The target is an integron gene cassette protein from Actinomycetes, or possibly one domain of it: MNTPDFIDCCRTPELGVVRTLYASHHDMESLQQCTSCGTYWFHRFHERIDWTSGDDDLTSWFTALTDEEGARLRIMTEGRNEDLSFLTTRPSWMDDHDGVRRVDGAPDHPWS

The starting design is an 86-residue minibinder: QSALELLISIVRSALRNLANGVQLLVVLHMFKMDLQRNKRKFAGKVPEDTEKFFKDRMDALKEAAYTNDKEKIREILEEYLEKVEQ

Predicted starting complex, target first:
Amino acid sequence: MNTPDFIDCCRTPELGVVRTLYASHHDMESLQQCTSCGTYWFHRFHERIDWTSGDDDLTSWFTALTDEEGARLRIMTEGRNEDLSFLTTRPSWMDDHDGVRRVDGAPDHPWS
Amino acid sequence: QSALELLISIVRSALRNLANGVQLLVVLHMFKMDLQRNKRKFAGKVPEDTEKFFKDRMDALKEAAYTNDKEKIREILEEYLEKVEQ
Repeated sequence: MNTPDFIDCCRTPELGVVRTLYASHHDMESLQQCTSCGTYWFHRFHERIDWTSGDDDLTSWFTALTDEEGARLRIMTEGRNEDLSFLTTRPSWMDDHDGVRRVDGAPDHPWS
Repeated sequence: QSALELLISIVRSALRNLANGVQLLVVLHMFKMDLQRNKRKFAGKVPEDTEKFFKDRMDALKEAAYTNDKEKIREILEEYLEKVEQ
């Protein structure tokens, strides 16, 4: 998959998916890692269906992780609701239909 | 490369590999995000009839992927390619 242009962990970022942490019809969470510099990234995707316009409203968040956080998520038991509340205060990229911007946190879980 | 060519490439790759439904669902989510990003970049220059056809079938494809119904996934993807190649 293409690495988004705004990913800035190094000069030549190249993200690969390490594992999918959660997936449903409208949501996905994945742990990714830059193959160039080794930085872990948390990717959250949310889809909101917009019946009025006929276009879906898609949002992604990308959050750089510490090495410890990335290593923990790499071995996390699949399907568990881990405490991801630290994301709500971690600077993240937010990419939606309006464009890309920095935000002061990503959402916790799709249901919160 | 146009958004249509990208979509066709992704669909053909999925057909060749027929990954489990969760893997296909993840690929489809990431493709939709790429398409939205490209549509924003190109001011809506994605072919409208192709985008509508794919969007109308995306819900069925995601449902089939979620339930890991490989025969349904193949049926939907082959129908899409057949219409595009007309």

The site spans strands and loops of the target. The strands supply nonpolar side chains (V17, A23, M28, F45, L58), polar ones (T20, Q32, H43, T59, S60) and acidic ones (D27, E47, D95, D96). The loops add M1, N2, P4, D5 and F6 near the N terminus, along with S24, H25, H26, D55, D56 and H97.

All structures and changes in binding described here are computed by a model, not measured. Each trial makes one swap in the best design so far, beginning with a binder that the model cannot place on the target with confidence.

## Trial 1: K39H

Histidine replaces K39 in binder helix 2, a lysine with no assignable target partner. The variant is predicted to bind worse and is dropped. Its placement is also uncertain, so contacts cannot explain the decline.

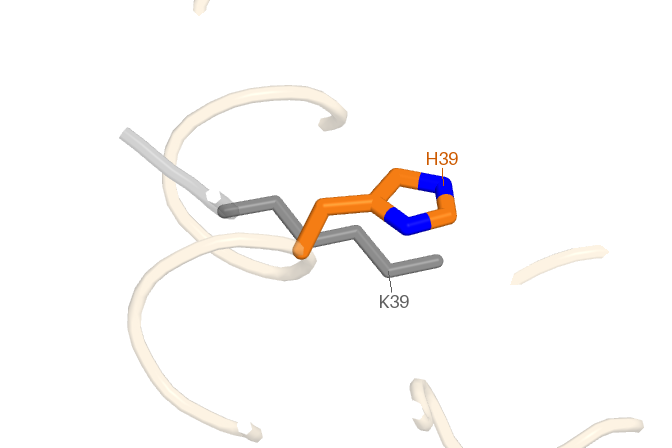
K39H, with the old binder laid onto the new pose, the old side chain gray and the new one orange; target residues, blue in close-ups, are too distant to be drawn. Each close-up shows one of several predicted models, with close polar atoms joined by dashes; the text follows the consensus of the predictions, so the two can differ.

## Trial 2: K32Y

Binder K32, another helix 2 lysine without defined contacts, becomes tyrosine. The result is inferior by the score, and lysine stays. There is still no reliable binding geometry from which to infer a cause.

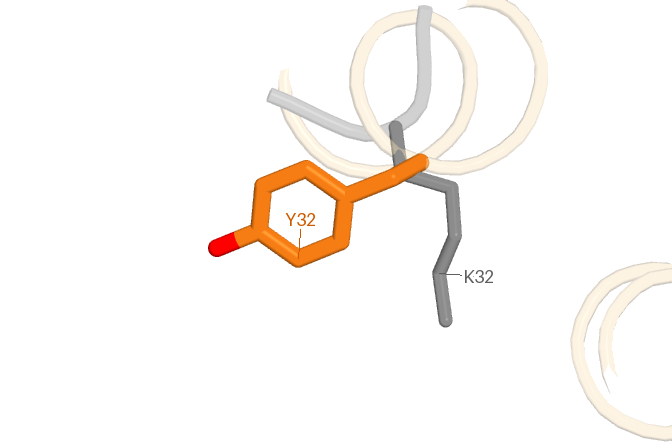
K32Y, with the old binder laid onto the new pose and no target residue near enough to draw.

## Trial 3: L25N

This swap exchanges L25 in binder helix 2, whose partners are likewise unknown, for the similarly sized but polar asparagine. The design is predicted to bind far better, and L25N is carried forward. The binder now has a defined position, with its N25 against target S24. A polar side chain may suit this polar loop, but that contact alone hardly explains so large a gain.

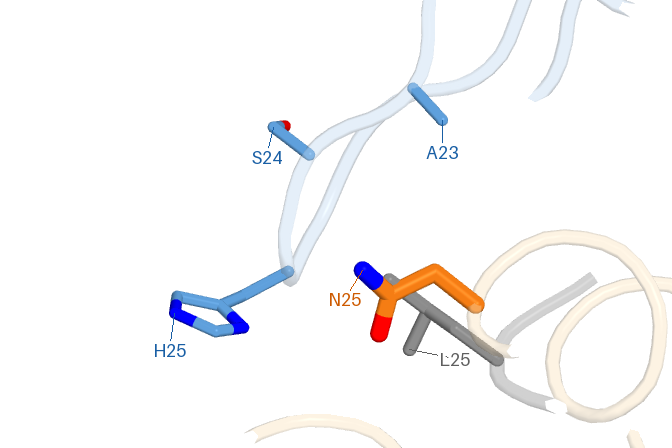
L25N beside target A23, S24 and H25.

## Trial 4: Q23H

Binder Q23, a loop residue resting on target T20, is changed to histidine. By the model, binding becomes more likely, so Q23H joins L25N. The histidine keeps the contact with target T20 and also reaches A23. Its flat ring probably covers these small side chains more fully than a flexible glutamine does.

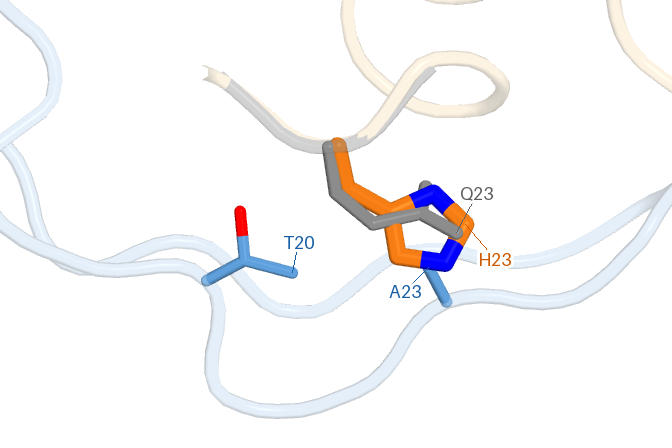
Q23H with target T20 and A23.

## Trial 5: M30R

Arginine takes the place of M30 in binder helix 2, which lies against target V17. Predicted binding is far worse, and the swap is discarded. The model can no longer settle on a placement for the binder. A likely cause is the cost of pushing a charged group onto a nonpolar valine.

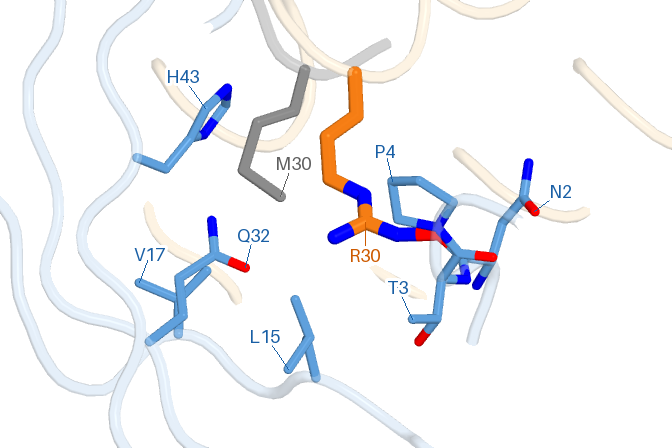
M30R amid target N2, P4, V17, Q32 and H43.

## Trial 6: V26F

V26 in binder helix 2 nestles against target T20 and M28 and is enlarged to phenylalanine. This design is far inferior by the score, so valine remains. The ring touches target V17, M28 and S30, while binder V22, H23 and N25 lose target V17, T20 and S24, respectively. The added bulk appears to lever the neighboring segment away.

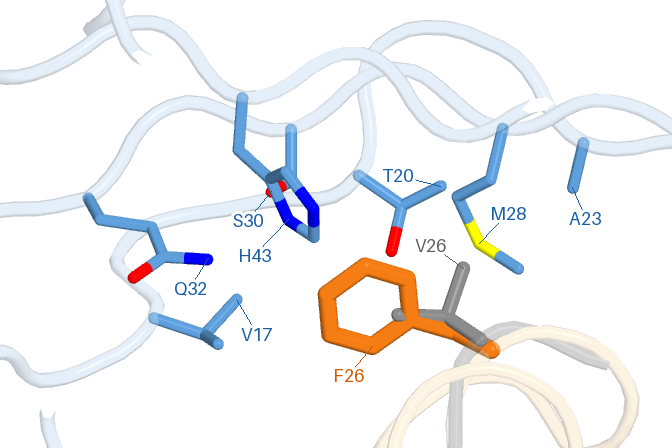
V26F among target V17, T20, M28 and S30.

## Trial 7: Q36V

Binder Q36, in helix 2, hydrogen-bonds to the backbone of target L58 and lies against L58 and H97. With valine in its place, the design is far less likely to bind, by the model, and is set aside. Valine reaches only target L58, and its side chain cannot hydrogen-bond. Binder K32 and M33 also lose target L58, with M33 leaving S60 as well and meeting M1 and H43. The glutamine may therefore hold this stretch of helix in register.

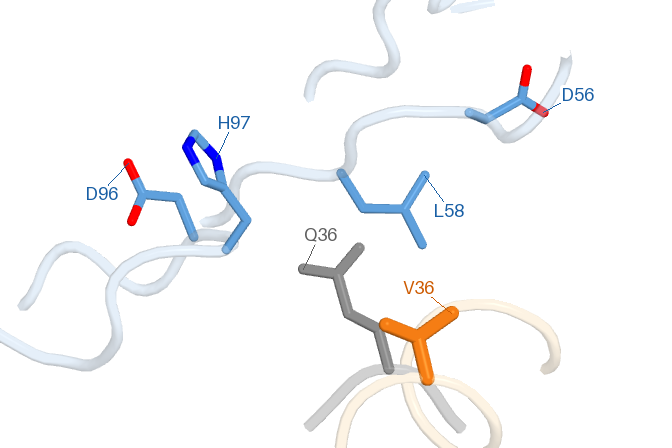
Q36V near target D56, L58, D96 and H97.

## Trial 8: Q36Y

The same binder glutamine, with its bond to the target L58 backbone and its contact with H97, now becomes tyrosine. The variant is predicted to bind far worse, and Q36 is retained. Tyrosine touches both target residues but bonds to the backbone of H97 instead, and binder K32 loses target L58. Both swaps suggest that the particular bond to L58 matters more than filling the space.

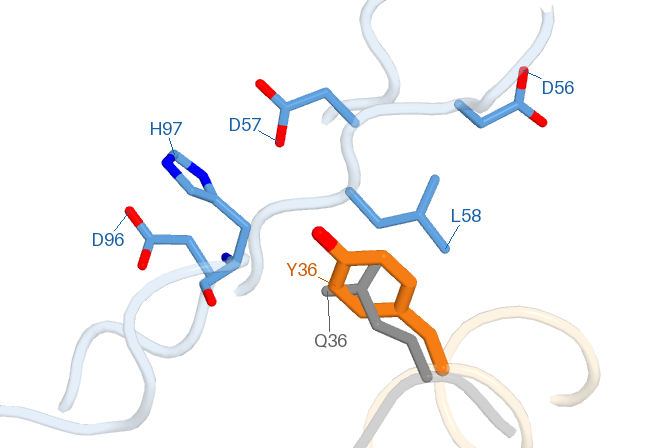
Q36Y near target D56, D57, L58, D96 and H97.

## Trial 9: M33H

Histidine is substituted for M33 in binder helix 2, which spreads over target F45, L58, S60 and D95. Predicted binding is about the same, and methionine stays. The histidine preserves those contacts, adds target T59 and hydrogen-bonds to S60. Elsewhere, binder R16 gains target M1 and binder D34 loses target N2. The new bond may only repay the cost of burying a more polar group.

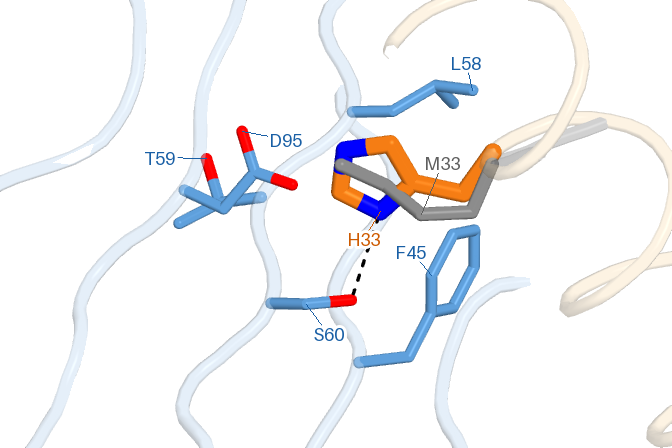
M33H against target F45, L58, T59, S60 and D95.

## Trial 10: K62L

K62 in binder helix 3, which forms a salt bridge with target D56, is swapped for leucine. By the score the result is far inferior, and it is not kept. Leucine finds no lasting partner, and binder M33 trades target L58, S60 and D95 for H43. Removing the charge pair plausibly lets the binder shift on the strands.

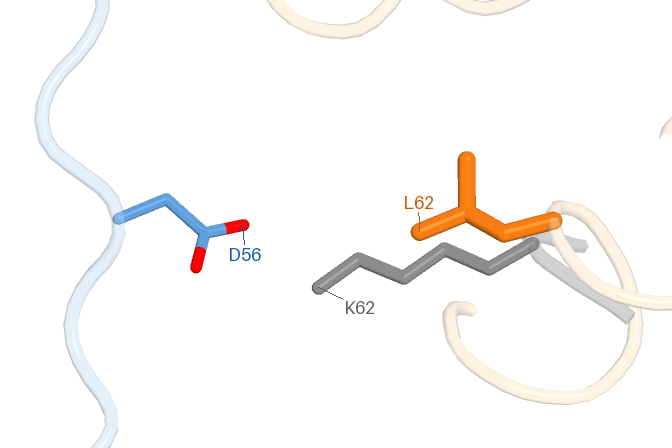
K62L and target D56.

## Trial 11: H29M

Binder H29, in helix 2, hydrogen-bonds to the backbone of target S24 and touches H25, H26 and F45. Changing it to methionine makes binding far less likely, by the model, so histidine remains. Methionine lies along target H26, D27, M28 and F45 without the hydrogen bond. Binder N25 loses target S24, and binder M33 slips off target L58 and S60. Nonpolar packing apparently cannot replace a polar anchor to this loop.

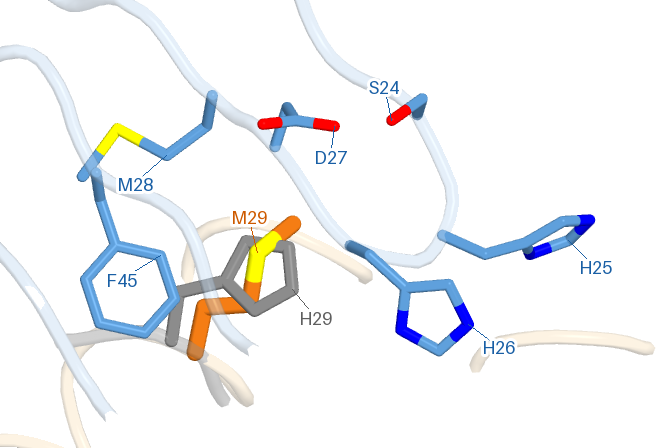
H29M with target S24 through M28 and F45.

## Trial 12: V22F

Phenylalanine replaces V22, a binder loop residue in contact with target V17. The design is predicted to bind far worse and is dropped. The ring still meets target V17, but binder H23 loses target T20 and A23, and binder K32 loses target L58. As at binder position 26, a large side chain seems to displace its neighbors.

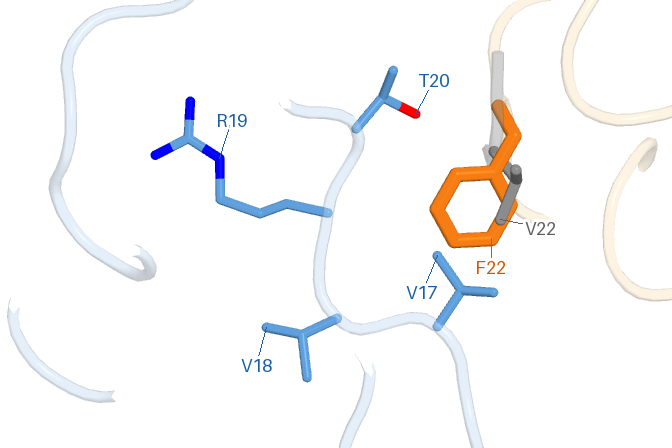
V22F alongside target V17, V18, R19 and T20.

## Trial 13: S9F

S9 in binder helix 1 only grazes target M1 and is changed to phenylalanine. The swap proves inferior by the score, leaving serine in place. The ring rests on target M1 and N2, so the contacts give no clear reason for the loss. A chain terminus may simply be too mobile to reward extra packing.

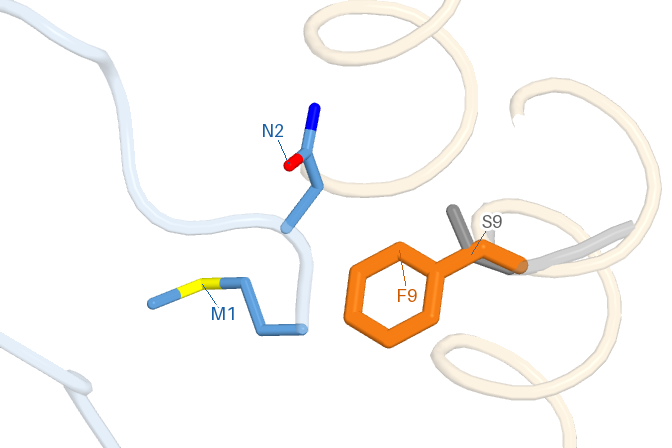
S9F next to target M1 and N2.

## Trial 14: K32R

In the best design so far, binder K32 forms salt bridges with target E47 and D56 and leans on L58. Arginine at this helix 2 position is predicted to bind better, and K32R is carried forward with L25N and Q23H. It keeps the same partners, and its broad guanidinium group may span the acids more comfortably. Binder N25 gains a hydrogen bond to the target S24 backbone, and binder R16 and M33 reach target M1 and T59, respectively. These gains may also help, although binder H29 loses target H26 and binder D34 loses target N2.

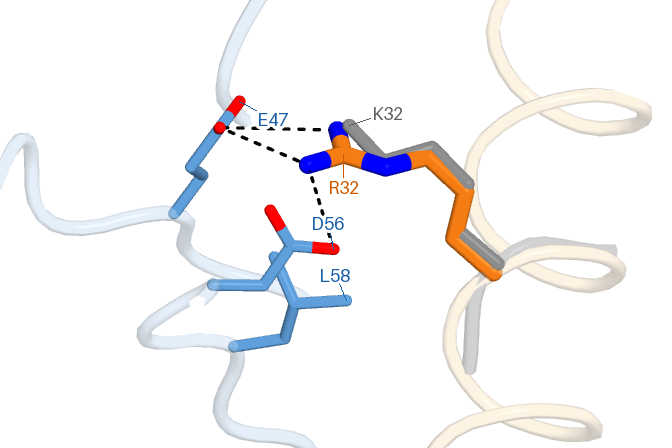
K32R with target E47, D56 and L58.

## Trial 15: M33R

Binder M33, now covering target F45, L58, T59, S60 and D95, becomes arginine. The model rates this design far less likely to bind, and it is discarded. Arginine leaves all those partners for target H43 and F62, and binder M30 loses target M28. Since histidine is tolerated here, the trouble is probably length and charge more than polarity itself.

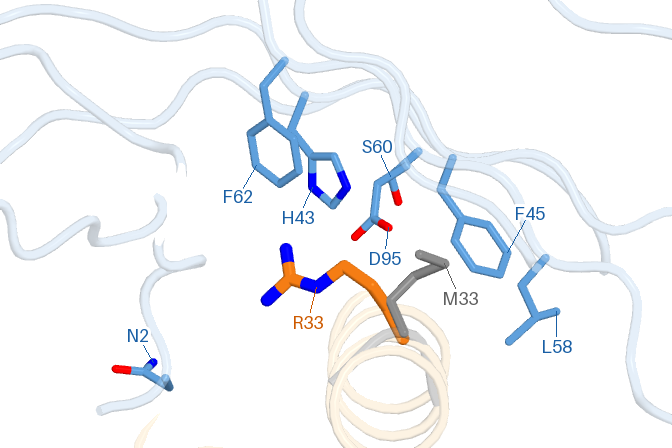
M33R among target H43, F45, L58, S60, F62 and D95.

## Trial 16: H29K

Lysine is tried at binder H29, which at this stage bonds to the target S24 backbone and contacts H25, M28 and F45. Predicted binding is worse, so histidine is kept. Lysine bonds to the backbones of target S24 and H25 and runs along H26, D27, M28 and F45. Binder K62 gains a salt bridge to target D56, but binder N25 and M30 lose target S24 and M28, respectively. Taken with H29M, this suggests that both hydrogen bonding and the shape of the ring count.

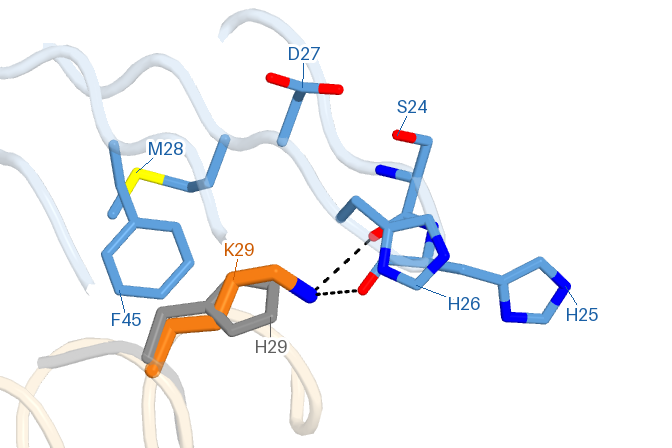
H29K with target S24 through M28 and F45.

## Trial 17: N25L

Binder N25, which touches target S24 and bonds to its backbone, is returned to the original leucine. The design is about level by the score, and asparagine stays. Leucine lies against target A23, S24 and H25, while binder D34 gains a bond to target N2 and binder M30 loses target M28. Wider packing may offset the missing backbone bond. The contrast with trial 3 suggests that asparagine matters much less once Q23H and K32R are present.

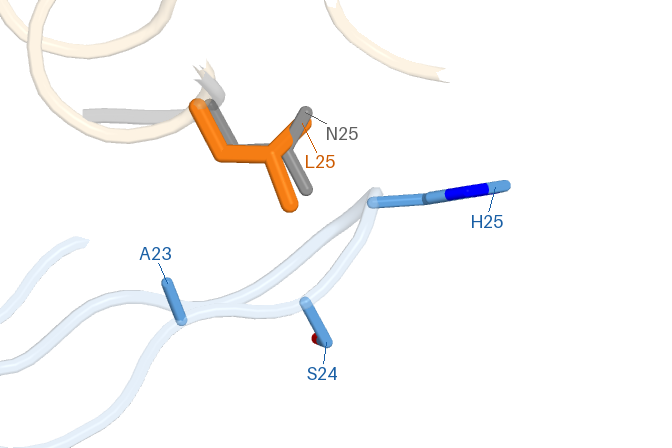
N25L beside target A23, S24 and H25.

## Trial 18: L6Q

L6 in binder helix 1, in marginal contact with target N2, is swapped for glutamine. By the model, binding is about as likely as before, and the swap is not adopted. Both the glutamine and binder D34 now hydrogen-bond to target N2. Such bonds at the rim probably gain little over bonds to water.

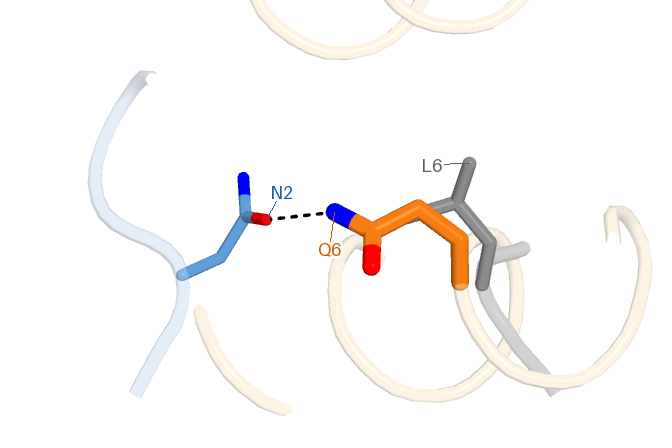
L6Q and target N2.

## Trial 19: H23N

Asparagine replaces binder H23, the loop residue lying on target T20 and A23. Predicted binding is essentially unchanged, and histidine remains. The smaller residue touches only target T20, and binder N25 loses its bond to the target S24 backbone. Neither lost contact seems essential here, so reaching A23 may not be the whole explanation for trial 4.

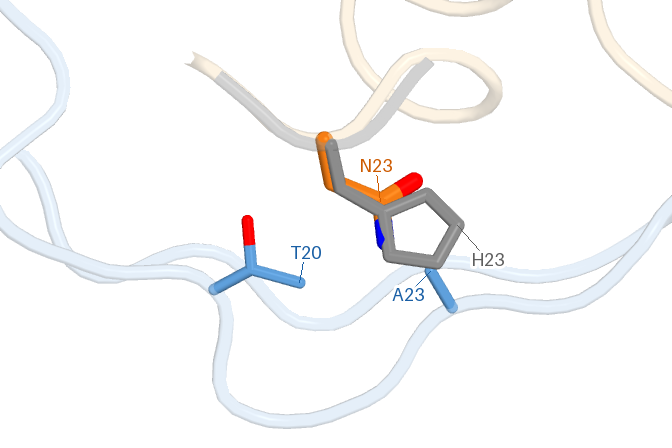
H23N with target T20 and A23.

## The final design and what the target favors

The best design overall comes from trial 14 and carries Q23H, L25N and K32R: QSALELLISIVRSALRNLANGVHLNVVLHMFRMDLQRNKRKFAGKVPEDTEKFFKDRMDALKEAAYTNDKEKIREILEEYLEKVEQ

It is predicted to bind far better than the starting design, and its interface is modelled with confidence.

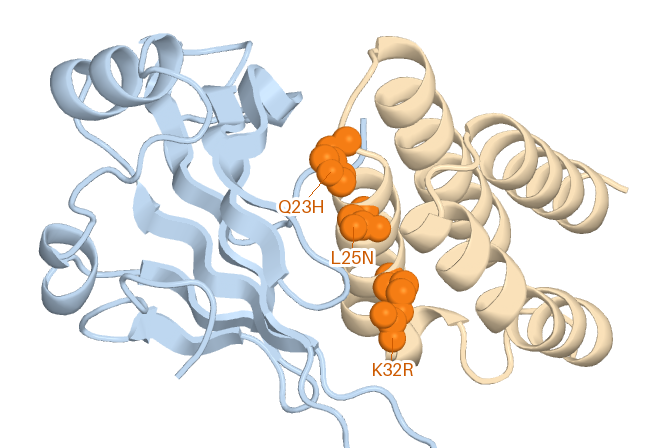
The whole final complex, with the target pale blue, the binder pale orange and the side chains changed by Q23H, L25N and K32R as orange spheres.

The predictions favor an interface carried by binder helix 2 and the loop before it. At one end, the compact binder V22 and V26 and the flexible, nonpolar M30 cover the target patch of V17, T20 and M28. Binder H29 pairs ring packing with a hydrogen bond to the target S24 backbone, and binder Q36 supplies an amide that bonds to the target L58 backbone. Between them, binder position 33 accepts methionine or histidine against target F45, L58 and S60.

Positive charge is favored where it meets target acids, with arginine preferred to lysine at binder position 32, opposite target E47 and D56. Binder R37 and K41 pair with target D95 and D5, respectively, though no trial tests them. Lysine is favored over leucine at binder position 62, even though its salt bridge is absent from the final interface. Binder positions 23 and 25 bring early gains, but in the final design they tolerate asparagine and leucine, respectively.

The predictions disfavor aromatic bulk at binder positions 22 and 26, arginine at 30 and 33, and every tested replacement of H29 and Q36. Added contacts from helix 1 to the target's N terminus bring no predicted benefit. In general, the model favors side chains that fit while leaving the main contacts of their neighbors intact.